User: How does an antibody grip a patch that mixes lysines, an arginine and acidic groups with glycine-bearing loops and aromatic rings? The target is a plant L-dopachrome isomerase.

Target sequence: MPTLNLYTNVPVDTVVASDILKDATKAVAKIIGKPESYVMILLNGSVPIAFAGTEAPAAYGELISIGGLGPSVNGKLSSTIAEILETKLSIDCSRFYIKFYDVQRSFFGFNGSTF

Starting antibody Fv: VH: QVQLVQSGAEVKKPGASVKVSCKASGYTFTKYEISWVRQAPGQGLEWMGVISTKSSPTYAQKLQGRVTMTTDTSTSTAYMELRSLRSDDTAVYYCARMDKLLLPVWGQGTTVTVSS VL: DIQMTQSPSSLSASVGDRVTITCRASEDISDELSWYQQKPGKAPKLLIYAADNLETGVPSRFSGSGSGTDFTLTISSLQPEDFATYYCQQDYHYITFGQGTKLEIK

The two are predicted to dock like this:
Amino acid sequence: MPTLNLYTNVPVDTVVASDILKDATKAVAKIIGKPESYVMILLNGSVPIAFAGTEAPAAYGELISIGGLGPSVNGKLSSTIAEILETKLSIDCSRFYIKFYDVQRSFFGFNGSTF
Amino acid sequence: QVQLVQSGAEVKKPGASVKVSCKASGYTFTKYEISWVRQAPGQGLEWMGVISTKSSPTYAQKLQGRVTMTTDTSTSTAYMELRSLRSDDTAVYYCARMDKLLLPVWGQGTTVTVSS
Amino acid sequence: DIQMTQSPSSLSASVGDRVTITCRASEDISDELSWYQQKPGKAPKLLIYAADNLETGVPSRFSGSGSGTDFTLTISSLQPEDFATYYCQQDYHYITFGQGTKLEIK
């Protein structure tokens, strides 16, 4: 159920994308404390983004989870995902926003019903 | 009817390994995870980890490095192997089918005794 | 790790009594709390999930309440088959169980 949706204006080839998806899956599962089998990562490259009035490399993320979030965990998630994006896509962490959503089981669908 | 049937009791010496099996029936094995939980004599429940057929297992931090969980989809069977056994590993080991992080269905338990 | 502390560790009660067992989380776990019943020599049985939802087939004399850090399991009128050990479990961050509450016949 941890779902990370990433958008960037940087083009992302399939090899780099696969690398990011693998690294993000392991990091999100470990930091949030949920099985990898419940983690989903979406990566959207070449999306038009302006940040601070410029189109220099940037990213936006949303992370939705049923629990496992809080101030300390969210800080670790923010820094770790920023590091993945900087290492793999050369996106400066000062040009990355991420929003965290802690949701209830009844507001999250899976396997033909809710959690 | 969902059922989990575990392998029989084991007696082991310290330093050995044990591998417990858990055969599932009555559902699509690849759709649900198997969790492992142990219970030392007279003690509470301790979660050990979880495995699916589609991703890497997740282990409890305390057991990281000593435990391996695997599955065999052709036989609908999950396995838990605990290495470098110590006397405080003496417990009943349960498998349970995880459903949305809940444990609604449990195996009968496997007693593992570790003694010198 | 999120620690789960149950109270009392044990209690004695008579058939027909109303029984309350509590569980406290070391941090806010929202409603991500379940209750299990275990009889000697048997595997645990899921009773309550998401703090207050009865699992299918569980008698209506069982109820759960709470959110955040404090949770309660209530048995409105104790039956002979209800003498067991009860465990709470959180799944907010990994999985941990409370230490158990043993309910004995008086």
């Amino acid at each position: 159920m941890p779902t990370l949706n990433l958008y960037t204006n940087v083009p992302v080839d399939t090899v780099v994308a696969s690398d990011i998806l693998k690294d993000a899956t392991k990091a999100v599962a470990k930091i949030i404390g949920k099985p990898e089998s419940y983690v989903m990562i979406l990566l959207n490259g070449s999306v038009p983004i302006a940040f601070a009035g410029t189109e220099a490399p940037a990213a936006y993320g949303e992370l939705i989870s049923i629990g496992g979030l809080g101030p300390s965990v969210n800080g670790k998630l923010s820094s770790t995902i920023a590091e993945i994006l900087e290492t793999k896509l050369s996106i400066d962490c000062s040009r990355f926003y991420i929003k965290f959503y802690d949701v209830q089981r009844s507001f999250f669908g899976f396997n033909g019903s809710t959690f | 009817q969902v059922q989990l049937v575990q392998s029989g009791a084991e007696v082991k010496k310290p330093g050995a390994s044990v591998k417990v099996s858990c055969k599932a029936s009555g559902y699509t094995f690849t759709k649900y995870e198997i969790s492992w939980v142990r219970q030392a004599p007279g003690q509470g429940l301790e979660w050990m980890g979880v495995i699916s057929t589609k991703s890497s297992p997740t282990y409890a931090q305390k057991l990281q490095g000593r435990v391996t969980m695997t599955t065999d989809t052709s036989t609908s069977t999950a396995y838990m192997e605990l290495r470098s056994l110590r006397s405080d590993d003496t417990a009943v080991y349960y498998c349970a089918r995880m459903d949305k992080l809940l444990l609604p269905v449990w195996g009968q338990g496997t007693t593992v005794t570790v003694s010198s | 790790d999120i620690q789960m502390t149950q109270s009392p560790s044990s209690l004695s009660a008579s058939v027909g009594d109303r029984v309350t067992i509590t569980c406290r989380a070391s941090e806010d776990i929202s409603d991500e709390l379940s209750w299990y019943q275990q009889k000697p020599g048997k595997a645990p049985k899921l009773l309550i999930y998401a703090a207050d939802n009865l699992e299918t087939g569980v008698p209506s004399r069982f109820s759960g309440s709470g959110s955040g850090t404090d949770f309660t399991l209530t048995i409105s009128s104790l039956q002979p088959e209800d003498f067991a050990t009860y465990y709470c479990q959180q799944d907010y961050h990994y999985i941990t169980f409370g230490q158990g509450t043993k309910l004995e016949i008086k």

Reply: It has to pair charges and exposed backbone groups while covering the nonpolar surface between them. All structures and binding effects here come from computation, not measurement. Binder residues are marked HC (heavy chain) or LC (light chain), numbered sequentially along each; unmarked residues belong to the target.

User: HC S52, in CDR-H2, only grazes the target's S37. What does HC S52→A do?

Reply: Predicted binding is essentially unchanged, so serine stays. Alanine grazes S37 too, and although HC S55 loses a hydrogen bond to that residue's backbone, the removed hydroxyl seems to matter little.

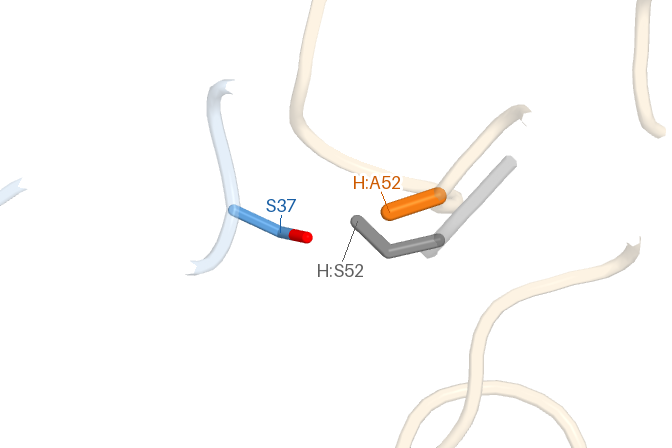
HC S52→A beside target S37, with the old side chain gray, the new one orange and target residues blue, as in all close-ups. The close-ups each come from a single predicted structure, whose polar contacts are dashed; the text goes by what most predictions agree on, which may be fewer bonds.

User: And LC D31→E? This CDR-L1 aspartate has no steady target contact.

Reply: The change is predicted to stabilize the complex, and this mutant becomes the best design so far. Glutamate just reaches Q104. The extra methylene may bring the carboxylate within range of that amide, though the contact is marginal.

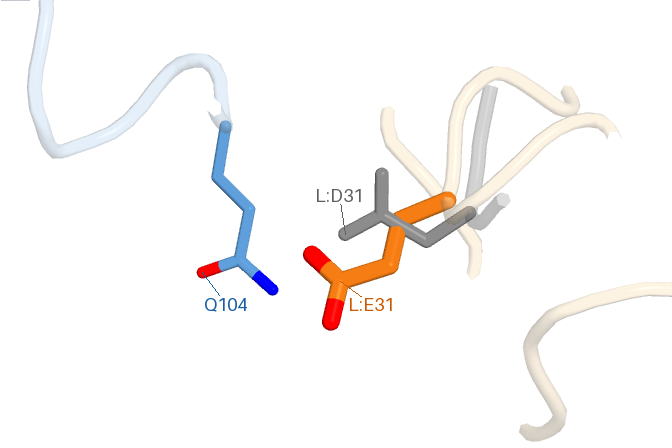
LC D31→E with target Q104.

User: HC L102, in CDR-H3, brushes R105. How does HC L102→I fare?

Reply: Predicted affinity is lower, so leucine stays. Isoleucine still brushes R105. HC S55 gains packing on S37, while LC E32 loses it on I66 and LC Y92 on D102. These scattered shifts offer no clear cause.

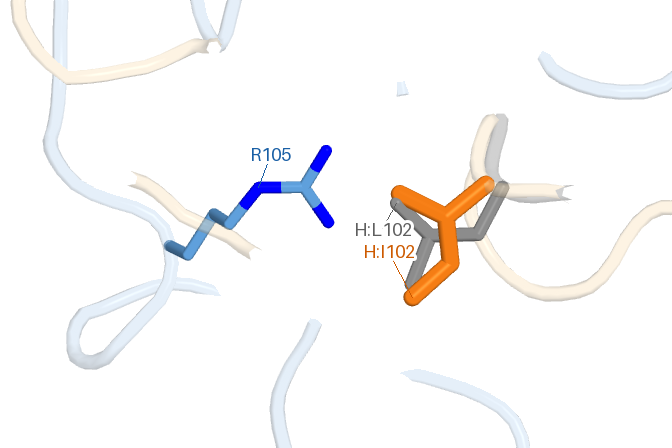
HC L102→I with target R105.

User: What about LC A50→W, where the CDR-L2 alanine lies at the edge of R105?

Reply: It is expected to reduce affinity sharply and is dropped. The mutant cannot be placed reliably on the target, so its contacts are unknown. The indole may simply be too large for the space.

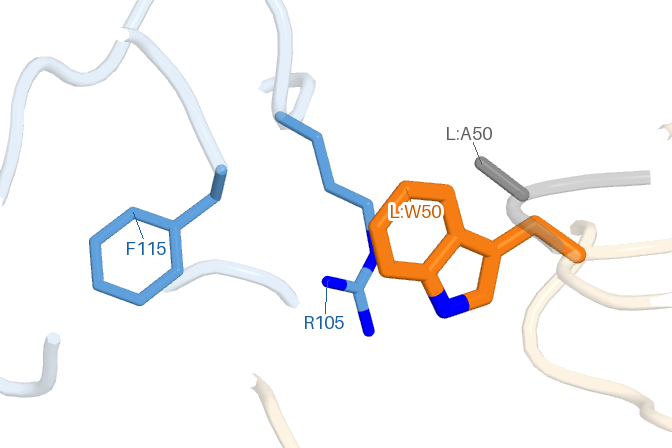
LC A50→W with target R105 and F115.

User: HC K100, in CDR-H3, packs against F110 and F115 and hydrogen-bonds to the T114 backbone, while its own backbone bonds to Y38 and R105. What happens with HC K100→I?

Reply: Predicted binding is much weaker, and lysine is retained. Isoleucine keeps the backbone bonds and the F115 contact but loses F110 and T114; LC Y92 also comes off D102. Lysine probably suits this spot because its long chain lies along the rings and delivers an amine to the backbone beyond.

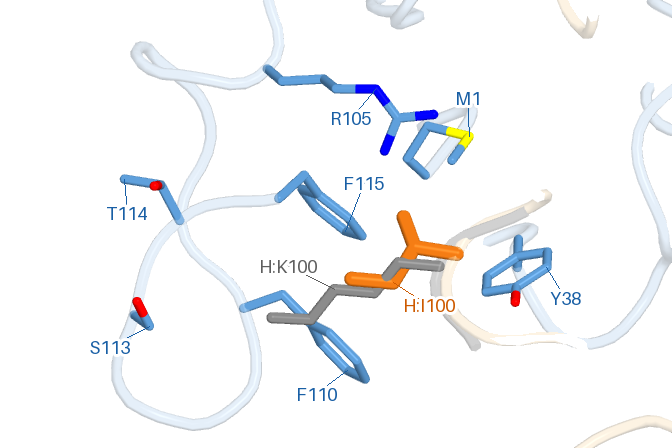
HC K100→I with target residues including Y38, R105, F110, T114 and F115.

User: In CDR-L3, LC Y94 rests on G33, shares a backbone hydrogen bond with it, and also bonds to the K30 backbone. What does LC Y94→E give?

Reply: This is predicted to destabilize the complex and is not kept. Only the backbone bond with G33 survives, although HC T58 gains contact with P35. Glutamate apparently replaces neither the ring's cover over glycine nor the hydroxyl's bond to K30.

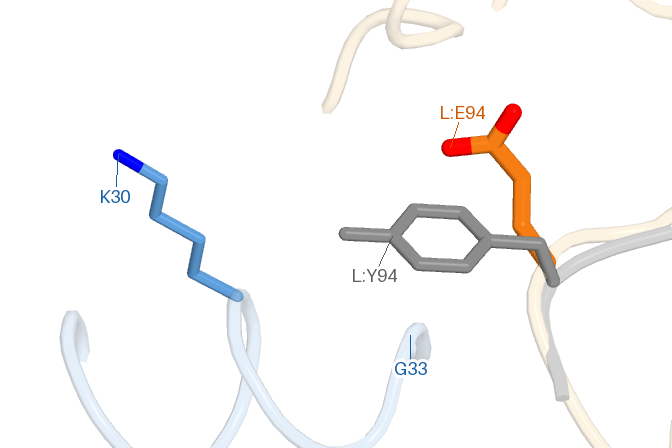
LC Y94→E with target K30 and G33.

User: Neither LC E55 in CDR-L2 nor LC I95 in CDR-L3 touches the target steadily. What about LC E55→Q + LC I95→W?

Reply: Predicted affinity is higher, and both changes enter the best design so far. Glutamine still makes no steady contact, while tryptophan packs on P35. An aromatic face against a proline ring is a plausible gain, but the paired changes cannot be credited separately.

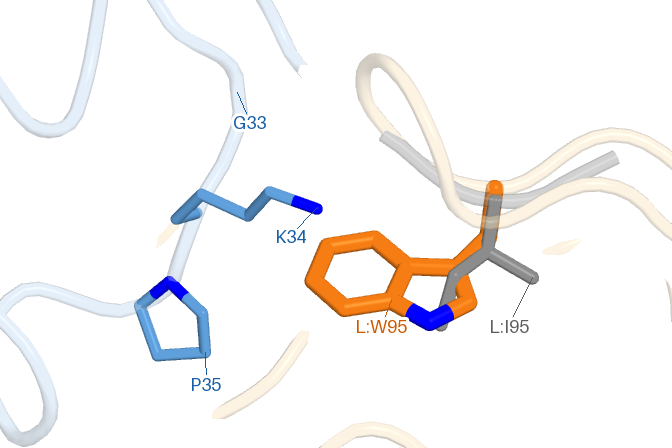
LC I95→W with target G33, K34 and P35.

User: HC L102 now packs against R105. How does HC L102→I do in this background?

Reply: There is no appreciable change in predicted binding, so leucine remains. Isoleucine packs on R105 too; HC S55 gains a bond to the S37 backbone and HC S56 loses one to E36. Isoleucine helps in neither background, and the contacts leave its earlier cost unexplained.

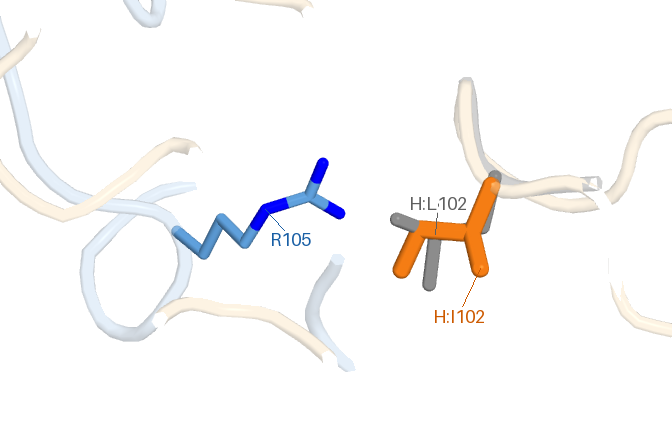
HC L102→I with target R105.

User: HC L101, in CDR-H3, sits against M1, K34, P35 and Y38. LC D91, in CDR-L3, forms a salt bridge with R105 and bonds to K34 through its backbone. What of HC L101→F + LC D91→I?

Reply: The pair is predicted to destabilize the complex greatly and is discarded. Phenylalanine keeps leucine's contacts and adds F115, while isoleucine keeps the K34 bond but loses the salt bridge. Among other shifts, HC K100 loses its bond to Y38. Removing a partner of R105 could be costly, as could crowding by the ring; this mutant cannot distinguish them.

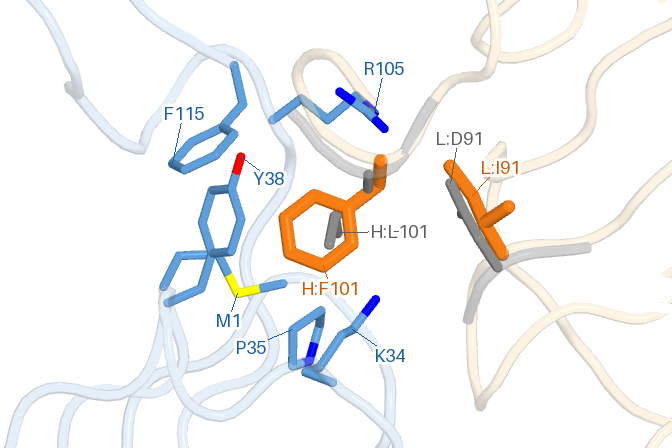
HC L101→F + LC D91→I with target M1, K34, P35, Y38, R105 and F115.

User: LC H93, in CDR-L3, packs on I32 and hydrogen-bonds to its backbone. And LC H93→N?

Reply: Predicted binding is weaker, so histidine stays. Asparagine bonds to the backbones of both I31 and I32 but gives up the packing. Elsewhere, HC K100 gains contact with T114 and HC S56 loses its E36 bond. The ring's fit may be worth more than an added hydrogen bond.

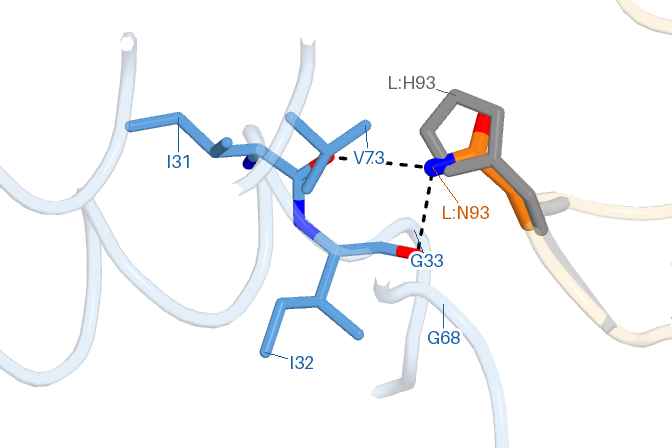
LC H93→N with target residues including I31 and I32.

User: HC T58, in CDR-H2, only skims K34 and P35. What does HC T58→L do?

Reply: It is expected to enhance affinity and joins the best design so far. Leucine packs on G33 and K34. Its longer nonpolar side chain likely covers glycine and the lysine's hydrocarbon stretch where threonine falls short.

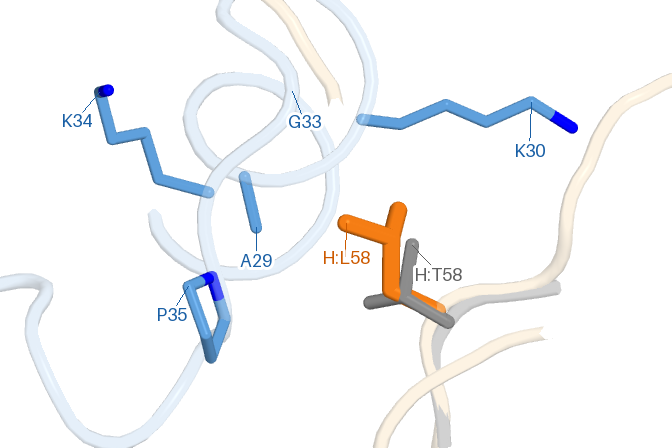
HC T58→L with nearby target residues including G33, K34 and P35.

User: With that leucine against G33 and K34, what about HC L58→Y?

Reply: Predicted affinity is far lower, and leucine is kept. Tyrosine holds K34 and reaches A29 and K30, packing on both and bonding to their backbones, but leaves G33. The added contacts don't explain the loss; perhaps the rigid ring fits poorly where leucine fits snugly.

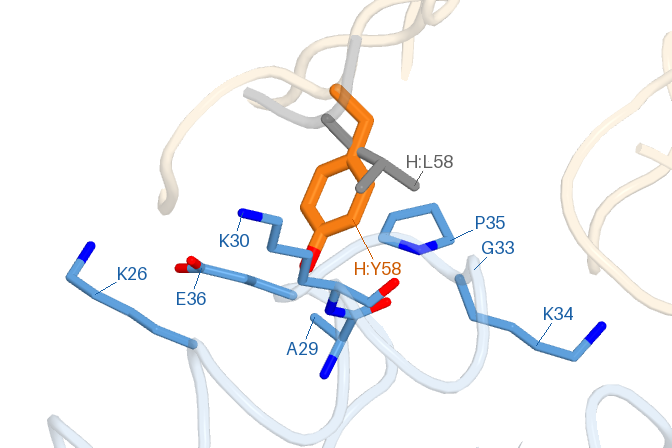
HC L58→Y with target residues including A29, K30, G33 and K34.

User: HC D99, in CDR-H3, grazes Y38, and LC Y94 still engages K30 and G33. How does HC D99→S + LC Y94→I fare?

Reply: Together they are expected to reduce affinity, so neither is carried forward. Serine still grazes Y38. Isoleucine keeps both G33 interactions but loses the K30 bond, while LC H93 picks up I31 and G68. Glutamate lacks that K30 bond too, suggesting the tyrosine hydroxyl matters, although the HC change may contribute.

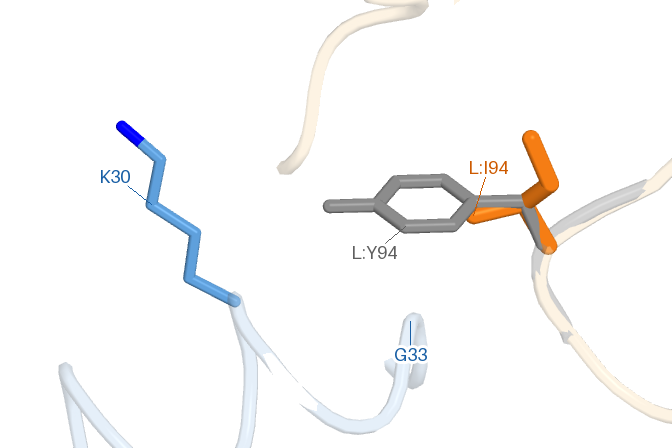
LC Y94→I with target K30 and G33.

User: LC E32, in CDR-L1, packs on I66 and R105 and forms a salt bridge with the arginine. What happens with LC E32→Y?

Reply: Binding is predicted to be much weaker, so glutamate stays. Tyrosine keeps the packing, adds G67 and bonds to the V103 backbone, but the salt bridge is gone. Neutral contacts seem a poor substitute for pairing the charge of R105.

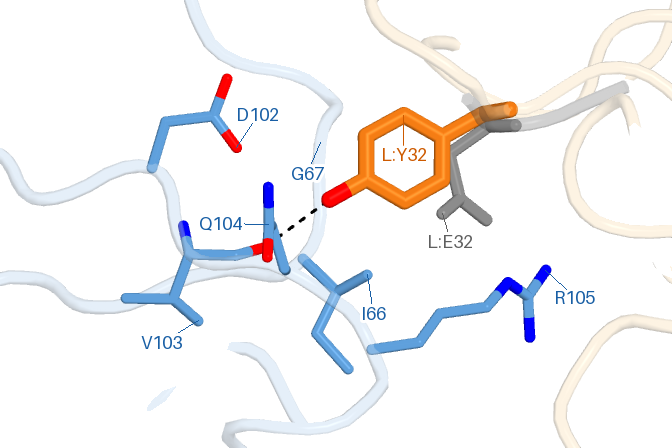
LC E32→Y with target residues including I66, G67, V103 and R105.

User: HC V50, in CDR-H2, touches P35. LC Y92, in CDR-L3, lies along G67, G68, L69 and D102, hydrogen-bonding to K34, G68, L69 and D102. What about HC V50→I + LC Y92→K?

Reply: This mutant is predicted to destabilize the complex severely and is set aside. Isoleucine still touches P35. Lysine forms a salt bridge with D102 and keeps the K34 and G68 bonds, but packs only on G67 and loses the L69 bond. LC E32 also loses packing on I66 and R105. Losing the broad ring is the likelier cause, though the changes are not separated.

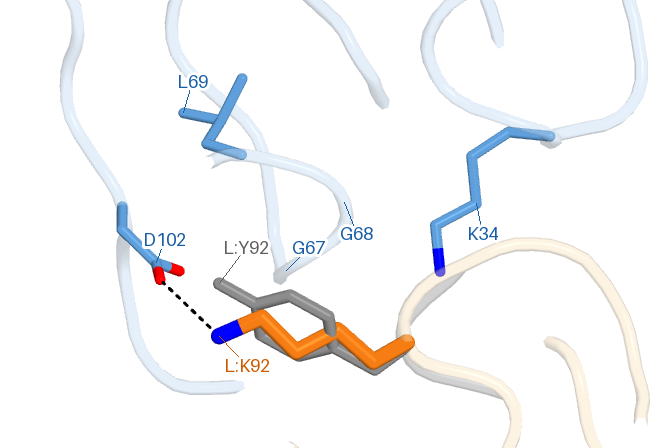
LC Y92→K with target K34, G67, G68, L69 and D102.

User: Which design is best overall?

Reply: The one carrying HC T58→L + LC D31→E + LC E55→Q + LC I95→W. Its predicted binding is much stronger than the starting antibody's, and its confidently modelled interface has LC E31 hydrogen-bonding to Q104.

Its sequence: VH: QVQLVQSGAEVKKPGASVKVSCKASGYTFTKYEISWVRQAPGQGLEWMGVISTKSSPLYAQKLQGRVTMTTDTSTSTAYMELRSLRSDDTAVYYCARMDKLLLPVWGQGTTVTVSS VL: DIQMTQSPSSLSASVGDRVTITCRASEDISEELSWYQQKPGKAPKLLIYAADNLQTGVPSRFSGSGSGTDFTLTISSLQPEDFATYYCQQDYHYWTFGQGTKLEIK

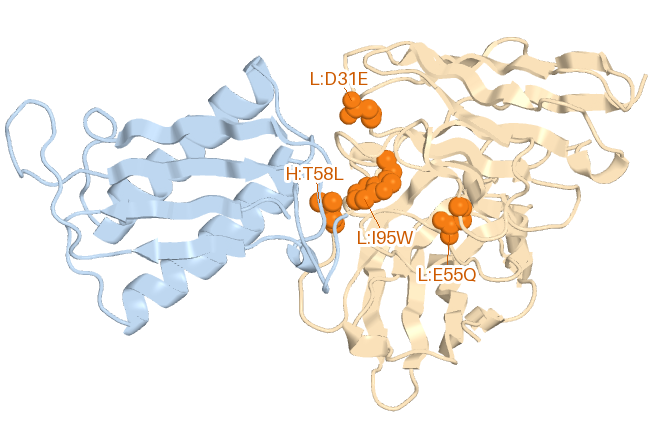
The final complex, with the target pale blue, the binder pale orange and side chains that differ from the start as orange spheres.

User: So what does this target want from a binder?

Reply: The predictions favor acidic partners for R105 at LC E32 and probably LC D91, with the longer acid LC E31 reaching Q104. They favor lysine at HC K100, spanning F110, F115 and the T114 backbone. Along the target's loops, they favor rings that both pack and hydrogen-bond: LC H93, LC Y94 and probably LC Y92.

Around G33, K34 and P35, they favor fitted nonpolar side chains: HC L58 and, with less isolated evidence, HC L101 and LC W95. They disfavor large aromatics in place of LC A50 or HC L58, and trading a salt bridge or a well-seated ring for extra polar contacts.